# Fitting a nanobody to S-ribosylhomocysteine lyase

How does a binder grip a surface that mixes oily and polar chemistry? This site on S-ribosylhomocysteine lyase, from a Candidatus Bathyarchaeota archaeon, consists of strands bearing hydrophobic, polar and charged side chains, beside a loop of mostly small residues. Covering hydrophobic groups is generally favorable, but each polar group stripped of water needs a new partner.

The target sequence: MQLESFSLDHTKIKAPYVRLSKRVAVPGSSYEISTFDFRLRTPNTELLTPKVTHSLEHLFAVALRAEFEEHQRDLQVLDVSPMGCRTGYYLTVLNPAGALPLSRATEAVRAMLPEALEIRELPGARLEMCGAYREHDFEQAREEIVRLTREEIVSLEKPPLLG

The starting nanobody (VHH): QVQLQESGGGLVQAGGSLRLSCAASGNISSFFLTGWYRQAPGKEREFVAGIINNIVIGYADSVKGRFTISRDNAKNTVYLQMNSLKPEDTAVYYCAVARHFTNISGLGYDYWGQGTQVTVSS

Backbone model:
Amino acid sequence: MQLESFSLDHTKIKAPYVRLSKRVAVPGSSYEISTFDFRLRTPNTELLTPKVTHSLEHLFAVALRAEFEEHQRDLQVLDVSPMGCRTGYYLTVLNPAGALPLSRATEAVRAMLPEALEIRELPGARLEMCGAYREHDFEQAREEIVRLTREEIVSLEKPPLLG
Amino acid sequence: QVQLQESGGGLVQAGGSLRLSCAASGNISSFFLTGWYRQAPGKEREFVAGIINNIVIGYADSVKGRFTISRDNAKNTVYLQMNSLKPEDTAVYYCAVARHFTNISGLGYDYWGQGTQVTVSS
Repeated sequence: MQLESFSLDHTKIKAPYVRLSKRVAVPGSSYEISTFDFRLRTPNTELLTPKVTHSLEHLFAVALRAEFEEHQRDLQVLDVSPMGCRTGYYLTVLNPAGALPLSRATEAVRAMLPEALEIRELPGARLEMCGAYREHDFEQAREEIVRLTREEIVSLEKPPLLG
Repeated sequence: QVQLQESGGGLVQAGGSLRLSCAASGNISSFFLTGWYRQAPGKEREFVAGIINNIVIGYADSVKGRFTISRDNAKNTVYLQMNSLKPEDTAVYYCAVARHFTNISGLGYDYWGQGTQVTVSS
């Protein structure tokens, strides 16, 4: 994953988008693990603050799981992690091979955003539940989600690559 | 340090059944991925069945319909129910676990058990 992200030409992409970062077949199985790059901010120009980044991680972890678990029981969200550059998130999903093409993942991302706005209290933001429980900005995270619901989130099928 | 202990192996007649168990020792109470593998003498180790969290992720074609993998979350134990056993199922059966999905990308399990012998007589 980290090596794959280094091959992406960050100077030629514009947010927001979803792209497929990596698929890994589970040996002997009809399942695969798919990692998607959900980019909220254009790299090197606009960064999320650490507090907003952390709050969005919690909101997306809940909303994306709700979206999948209510509609497709053979899919499971394994992880939602912020990128080190604070411009997006990696979304990691366990799925039957072929069941989660990029276009469907992008539709799920679009659908989870209004669901995330229905969350009235920041999930998991207490000392016993979170390693940095004070490092949140729920109101600004909601503002970011509102902004995203007003934009066209693109399925980036052919990402620009270095070399 | 996690140690895995398989149990439930033994000698059984063709057509019989055995239930293998895989349990971990130590403070690590949950497995992300548990896989069952087997190795017959002179052959390479082969995948038998796997489970990620609560989702069965597959069976080898040679065991489909006869073997069932399951997980008991209360006991943090993964089972392999083996029915309609055949002589070609004779092998040492190993469980393997990964605690995090990043370990799966290189076929890298974190821990392997010592194995339990299953012998199916004709």

Numbering runs sequentially along each chain and follows no antibody scheme. All structures and binding outcomes here are computational estimates, and none has been measured.

In the starting model, all three binding loops (CDR1, CDR2 and CDR3) touch the target, as does the binder's framework residue F47. Each variant is built on, and compared with, the best design so far, called the parent sequence.

## N53G

In which direction does N53G move binding? Downward: predicted binding deteriorates. In the parent sequence, N53 of CDR2 lies against target Q76 and hydrogen bonds to it. The variant cannot be placed reliably on the target, so its contacts are unknown. Glycine removes the amide and loosens the backbone, and either effect could contribute. Asparagine stays.

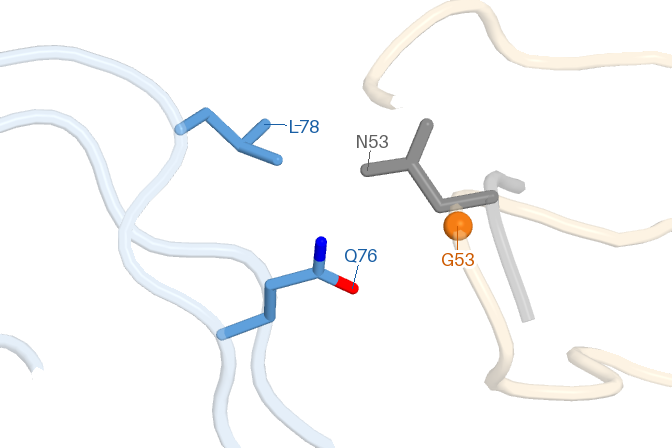
N53G is shown beside target Q76 and L78, with the old side chain in gray, the new residue in orange and the target's residues in blue. These views use one predicted model apiece and draw its polar contacts as dashes; the text goes by what most predictions agree on, which may be fewer bonds.

## I57W

Does I57W make a better binder, a worse one or an equivalent one? A far worse one, by prediction. I57 of CDR2 rests against target S29 and Y31 and makes a backbone hydrogen bond to S29. With tryptophan, no trustworthy arrangement emerges. Its large ring may not fit where the chains approach so closely, and the change is dropped.

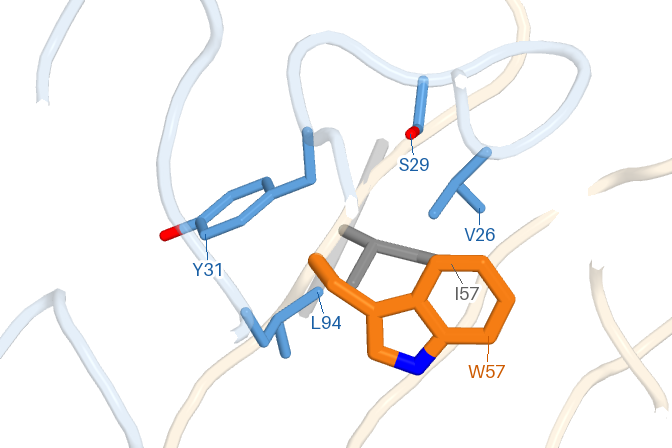
I57W is shown with target V26, S29, Y31 and L94.

## I104S

Is I104S a gain-of-affinity change? No, it reduces predicted affinity. I104 of CDR3 makes a hydrophobic contact with target I33, whereas the serine variant has no dependable bound structure. A small polar side chain probably covers this oily patch poorly. The parent sequence keeps isoleucine.

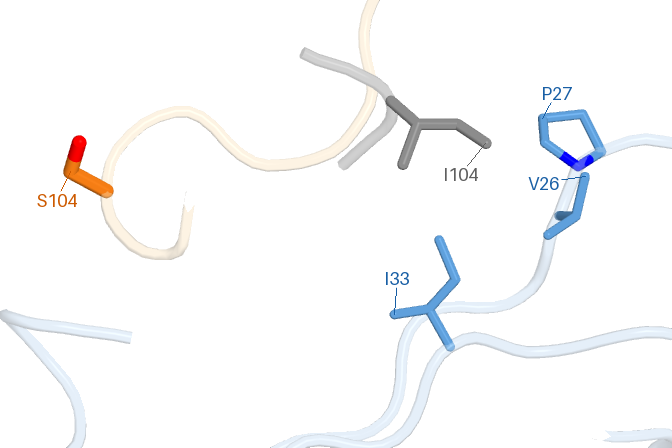
I104S is laid onto the parent's pose, near target V26, P27 and I33.

## F32W

Is binding impaired by F32W? Yes, it is predicted to suffer. F32 of CDR1 sits against target L78, and the variant's position on the target is uncertain. Both side chains are aromatic, so the trouble plausibly lies in tryptophan's size or shape. Phenylalanine remains.

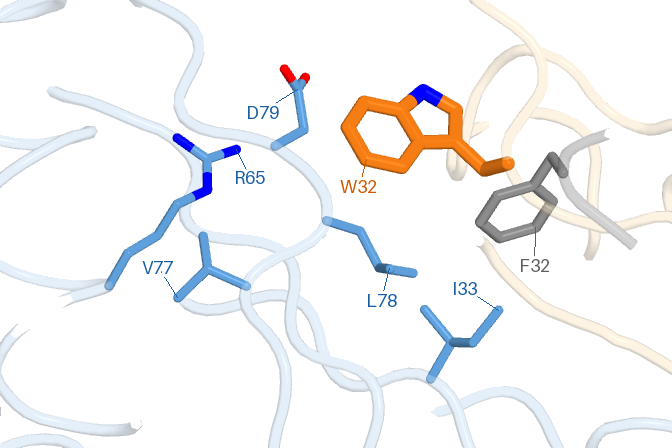
F32W is shown with target I33, R65, V77, L78 and D79.

## I55G

Would I55G be a step backward for this binder? Yes, predicted binding worsens sharply. I55 of CDR2 nestles against target Y31 and L94, while the glycine variant finds no convincing placement. Losing that hydrophobic cover, perhaps along with some loop rigidity, is a likely cause. The change is discarded.

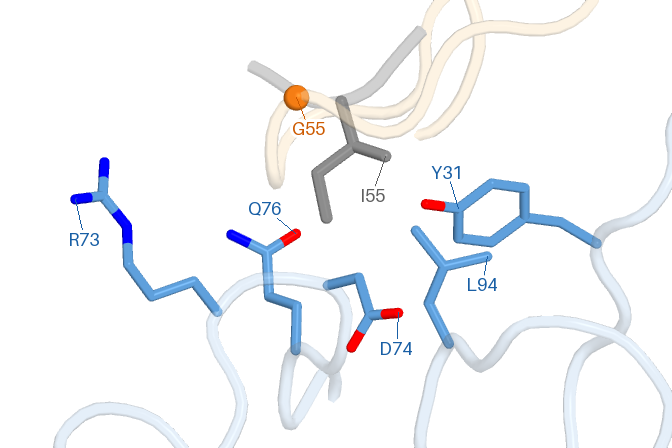
I55G is laid onto the parent's pose, near target Y31, R73, D74, Q76 and L94.

## L107E

If the L107E variant were built, would it beat the parent sequence? Probably not; they are predicted to be about even. L107 of CDR3 touches target P27, and glutamate makes no lasting contact in its place. That touch seems to contribute little, and the new charge can presumably stay in water. With nothing gained, leucine stays.

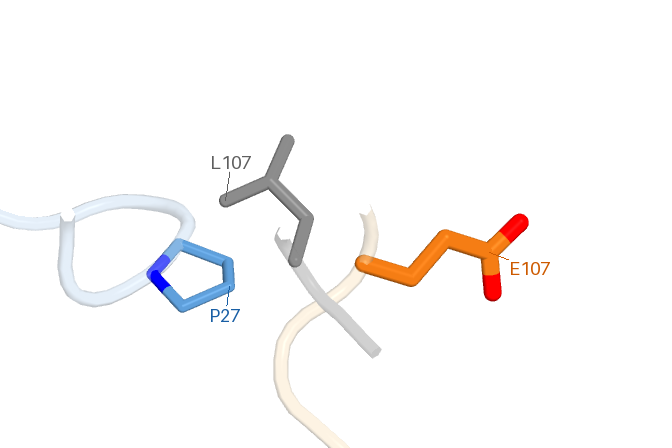
L107E is shown near target P27, with the old binder laid onto the new pose.

## Y59E

Which way does binding shift with Y59E? Neither way, to any clear degree, in the prediction. Neither tyrosine nor glutamate at this CDR2 position holds a contact with the target, which probably explains why such different chemistry matters so little. The parent sequence is unchanged.

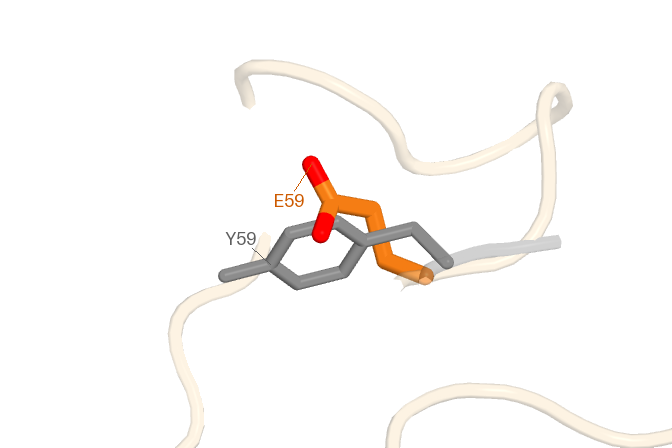
Y59E is shown with no target residue close enough to be drawn.

## N53D

Is the N53D variant better, worse or equivalent? It is computed to be a worse binder. Binder N53 touches and hydrogen bonds to target Q76, but the aspartate variant cannot be positioned with confidence. Aspartate keeps roughly the same shape while losing a hydrogen bond donor and adding a charge. Together with N53G, this suggests that the neutral amide suits the position, and it is retained.

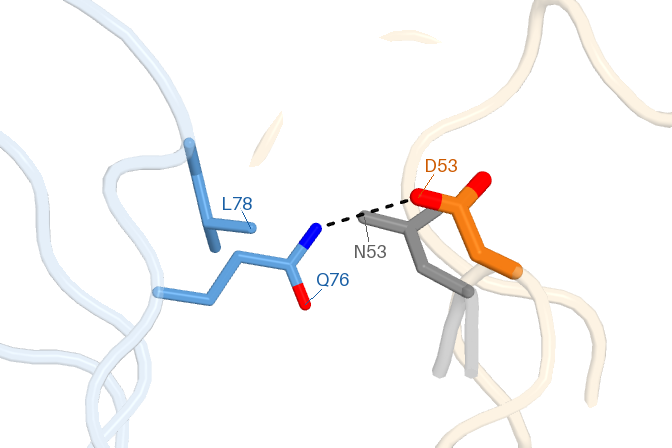
N53D is shown with target Q76 and L78.

## S105E

Does S105E bring a gain in affinity? Yes, predicted affinity improves. S105 of CDR3 touches only target V24. Glutamate keeps that contact and also reaches target K22, lying against it and forming a salt bridge. The extra length and complementary charge probably account for the gain. This variant becomes the parent sequence.

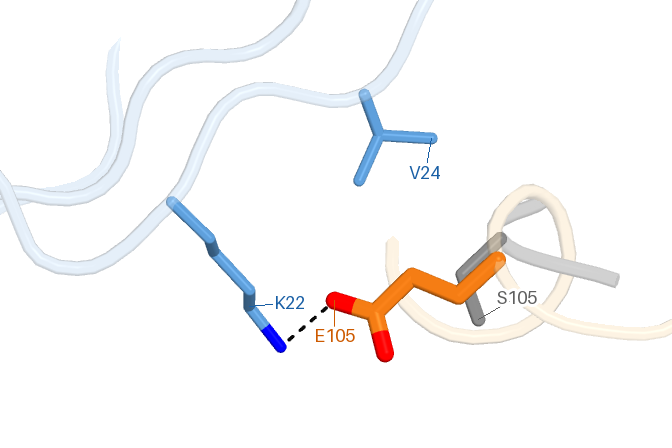
S105E is shown with target K22 and V24.

## G58D

Is binding impaired by G58D? Not at all; predicted binding is greatly enhanced. G58 of CDR2 has no persistent contact with the target. Aspartate hydrogen bonds to target S29 and S30, including the backbone of S30, and rests against Y31. A short carboxylate is well suited to accepting bonds from serine hydroxyls and backbone amides, so it may anchor this target loop.

The interface also shifts elsewhere. Binder Y37 gains a hydrogen bond to the backbone of target P27, and binder F47 meets target S29. Binder N53 trades its contacts with target Q76 for one with L78, while binder I52 loses touch with target V26. Some of the gain may come from this resettling. G58D joins S105E in the parent sequence.

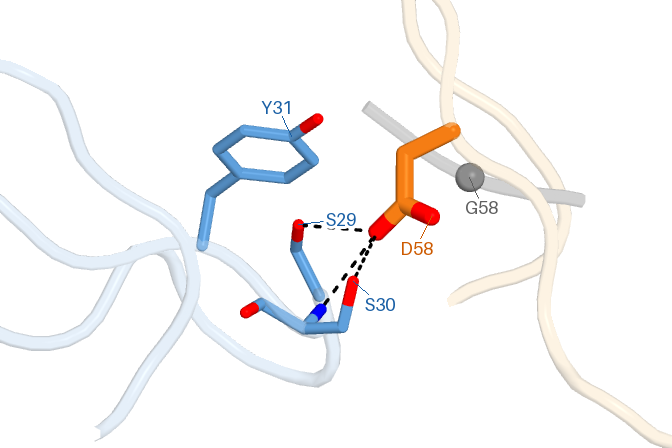
G58D is shown with target S29, S30 and Y31.

## F101L

Would F101L set this binder back? Yes, and by a long way in the prediction. F101 of CDR3 spans target L78, D79 and T92. Leucine keeps L78 and picks up I33, but gives up the other two. Elsewhere, binder L33 and I52 gain contact with target V26, binder I104 loses it, and binder L107 leaves target P27. The broad, flat ring seems to cover the strands in a way leucine cannot, and phenylalanine stays.

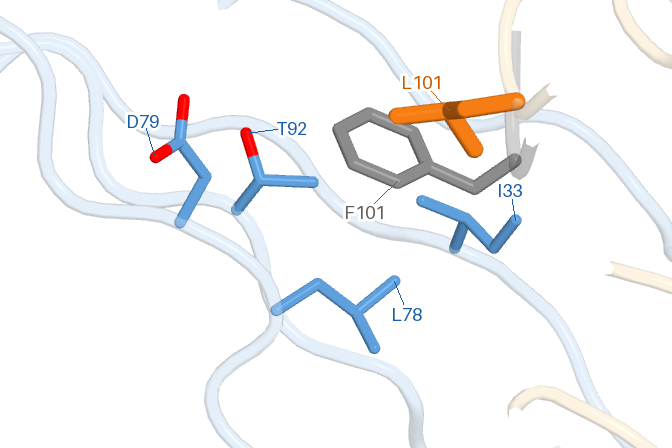
F101L is shown with target I33, L78, D79 and T92.

## I104V

Would an I104V variant outperform the parent sequence? Probably not; their modelled binding is about level. Binder I104 now lies against target V24, V26 and I33. The shorter valine only grazes V24, A25, P27 and I33, while binder F101 gains contact with target I33 and may partly compensate. Isoleucine is kept.

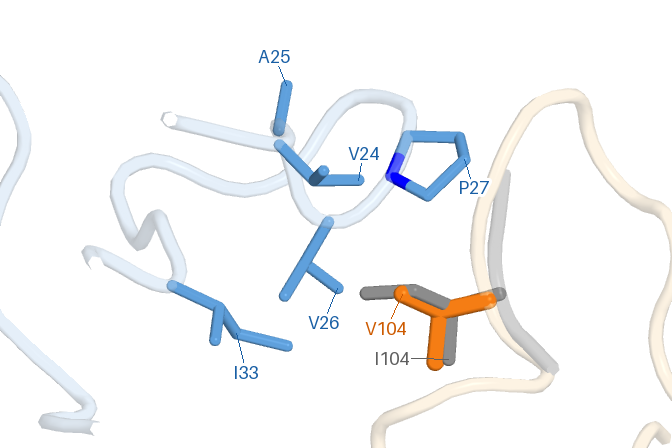
I104V is shown with target V24, A25, V26, P27 and I33.

## D58M

In which direction does D58M take binding? Steeply downward, according to the prediction. Binder D58 hydrogen bonds to target S29 and S30 and touches Y31, whereas the methionine variant yields no reliable complex. Methionine cannot reproduce those bonds, which suggests that the position needs polar partners for the loop and that bulk alone is insufficient. Aspartate remains.

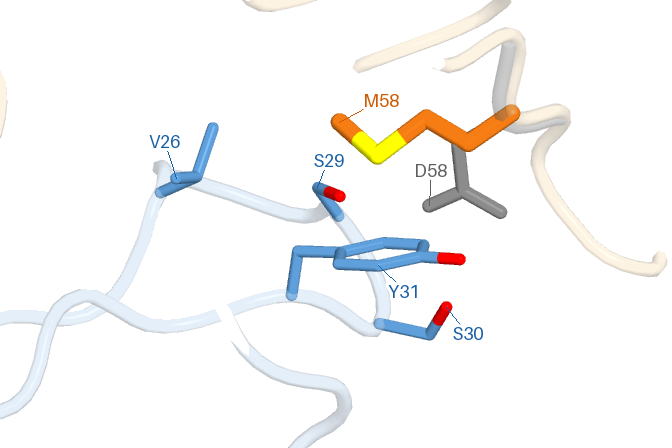
D58M is laid onto the parent's pose, near target V26, S29, S30 and Y31.

## I104M

How does I104M compare: better, worse or equivalent? Roughly equivalent in predicted binding. Methionine keeps isoleucine's contacts with target V26 and I33 but misses V24. Binder L33 gains contact with target V26, while binder E105 and L107 lose target V24 and P27, respectively. Beside the serine and valine results, this suggests that hydrophobic character matters more here than exact shape. The parent sequence stands.

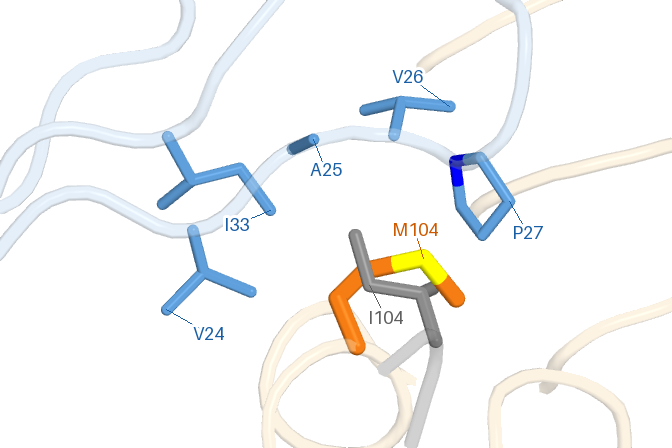
I104M is shown with target V24, A25, V26, P27 and I33.

## L33W

Is L33W a gain-of-affinity change? No, it greatly reduces predicted affinity. Binder L33, in CDR1, only brushes target V26. Tryptophan makes fuller contact there, while binder I104 loses target V24. These small differences do not explain so large a drop, although the ring may crowd neighboring loops. The change is not carried forward.

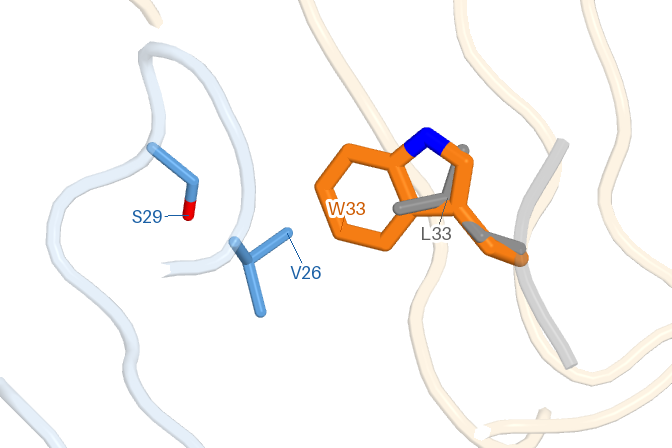
L33W is shown with target V26 and S29.

## I52K

Does I52K impair binding? Yes, severely, in the prediction. I52 of CDR2 leans on target L94, and the lysine variant has no clear bound position. Burying a charge against hydrophobic surface is costly, which may explain the result. Isoleucine stays.

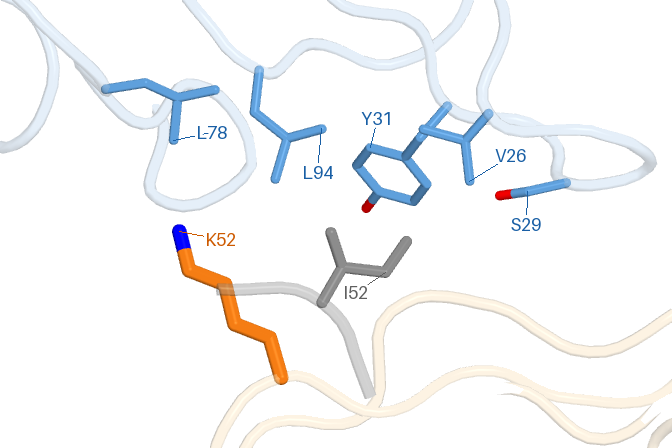
I52K is laid onto the parent's pose, near target V26, S29, Y31, L78 and L94.

## G58D+S105E

The best design overall carries G58D+S105E. It is predicted to bind far better than the starting nanobody, and its interface is modelled with confidence.

Its sequence: QVQLQESGGGLVQAGGSLRLSCAASGNISSFFLTGWYRQAPGKEREFVAGIINNIVIDYADSVKGRFTISRDNAKNTVYLQMNSLKPEDTAVYYCAVARHFTNIEGLGYDYWGQGTQVTVSS

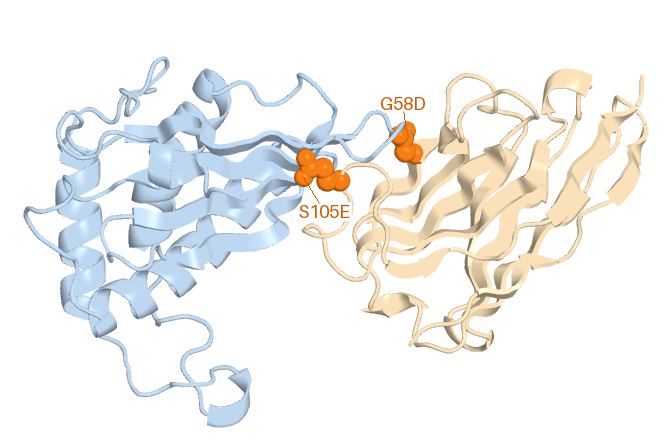
The whole final complex is shown with the target in pale blue, the binder in pale orange and the G58D+S105E side chains as orange spheres.

## What this target wants from a binder

At the target's loop, the predictions favor aspartate at binder position 58, hydrogen bonding to target S29 and S30, with framework Y37 and F47 engaging the same loop. They also favor glutamate at binder position 105. Its salt bridge to target K22 appears when the change is introduced, but only the V24 contact persists in the final model, so that pairing is uncertain.

Across the strands, the predictions favor hydrophobic side chains of suitable size. Phenylalanines at binder positions 32 and 101 cover target L78, isoleucine at 52 meets target L94, and position 104 accepts isoleucine, valine or methionine near target I33. Binder N53, I55 and I57 also beat the replacements tried in the starting design. In the final model, however, it is binder V56 that meets target Y31 and L94, so the exact roles of I55 and I57 are less secure.

The predictions disfavor tryptophan at binder positions 32, 33 and 57, glycine at 53 and 55, lysine at 52, aspartate at 53, methionine at 58, leucine at 101 and serine at 104. Glutamate at 59 or 107 makes little computed difference. Overall, they favor a snug hydrophobic surface, with charges placed where the target offers them a partner.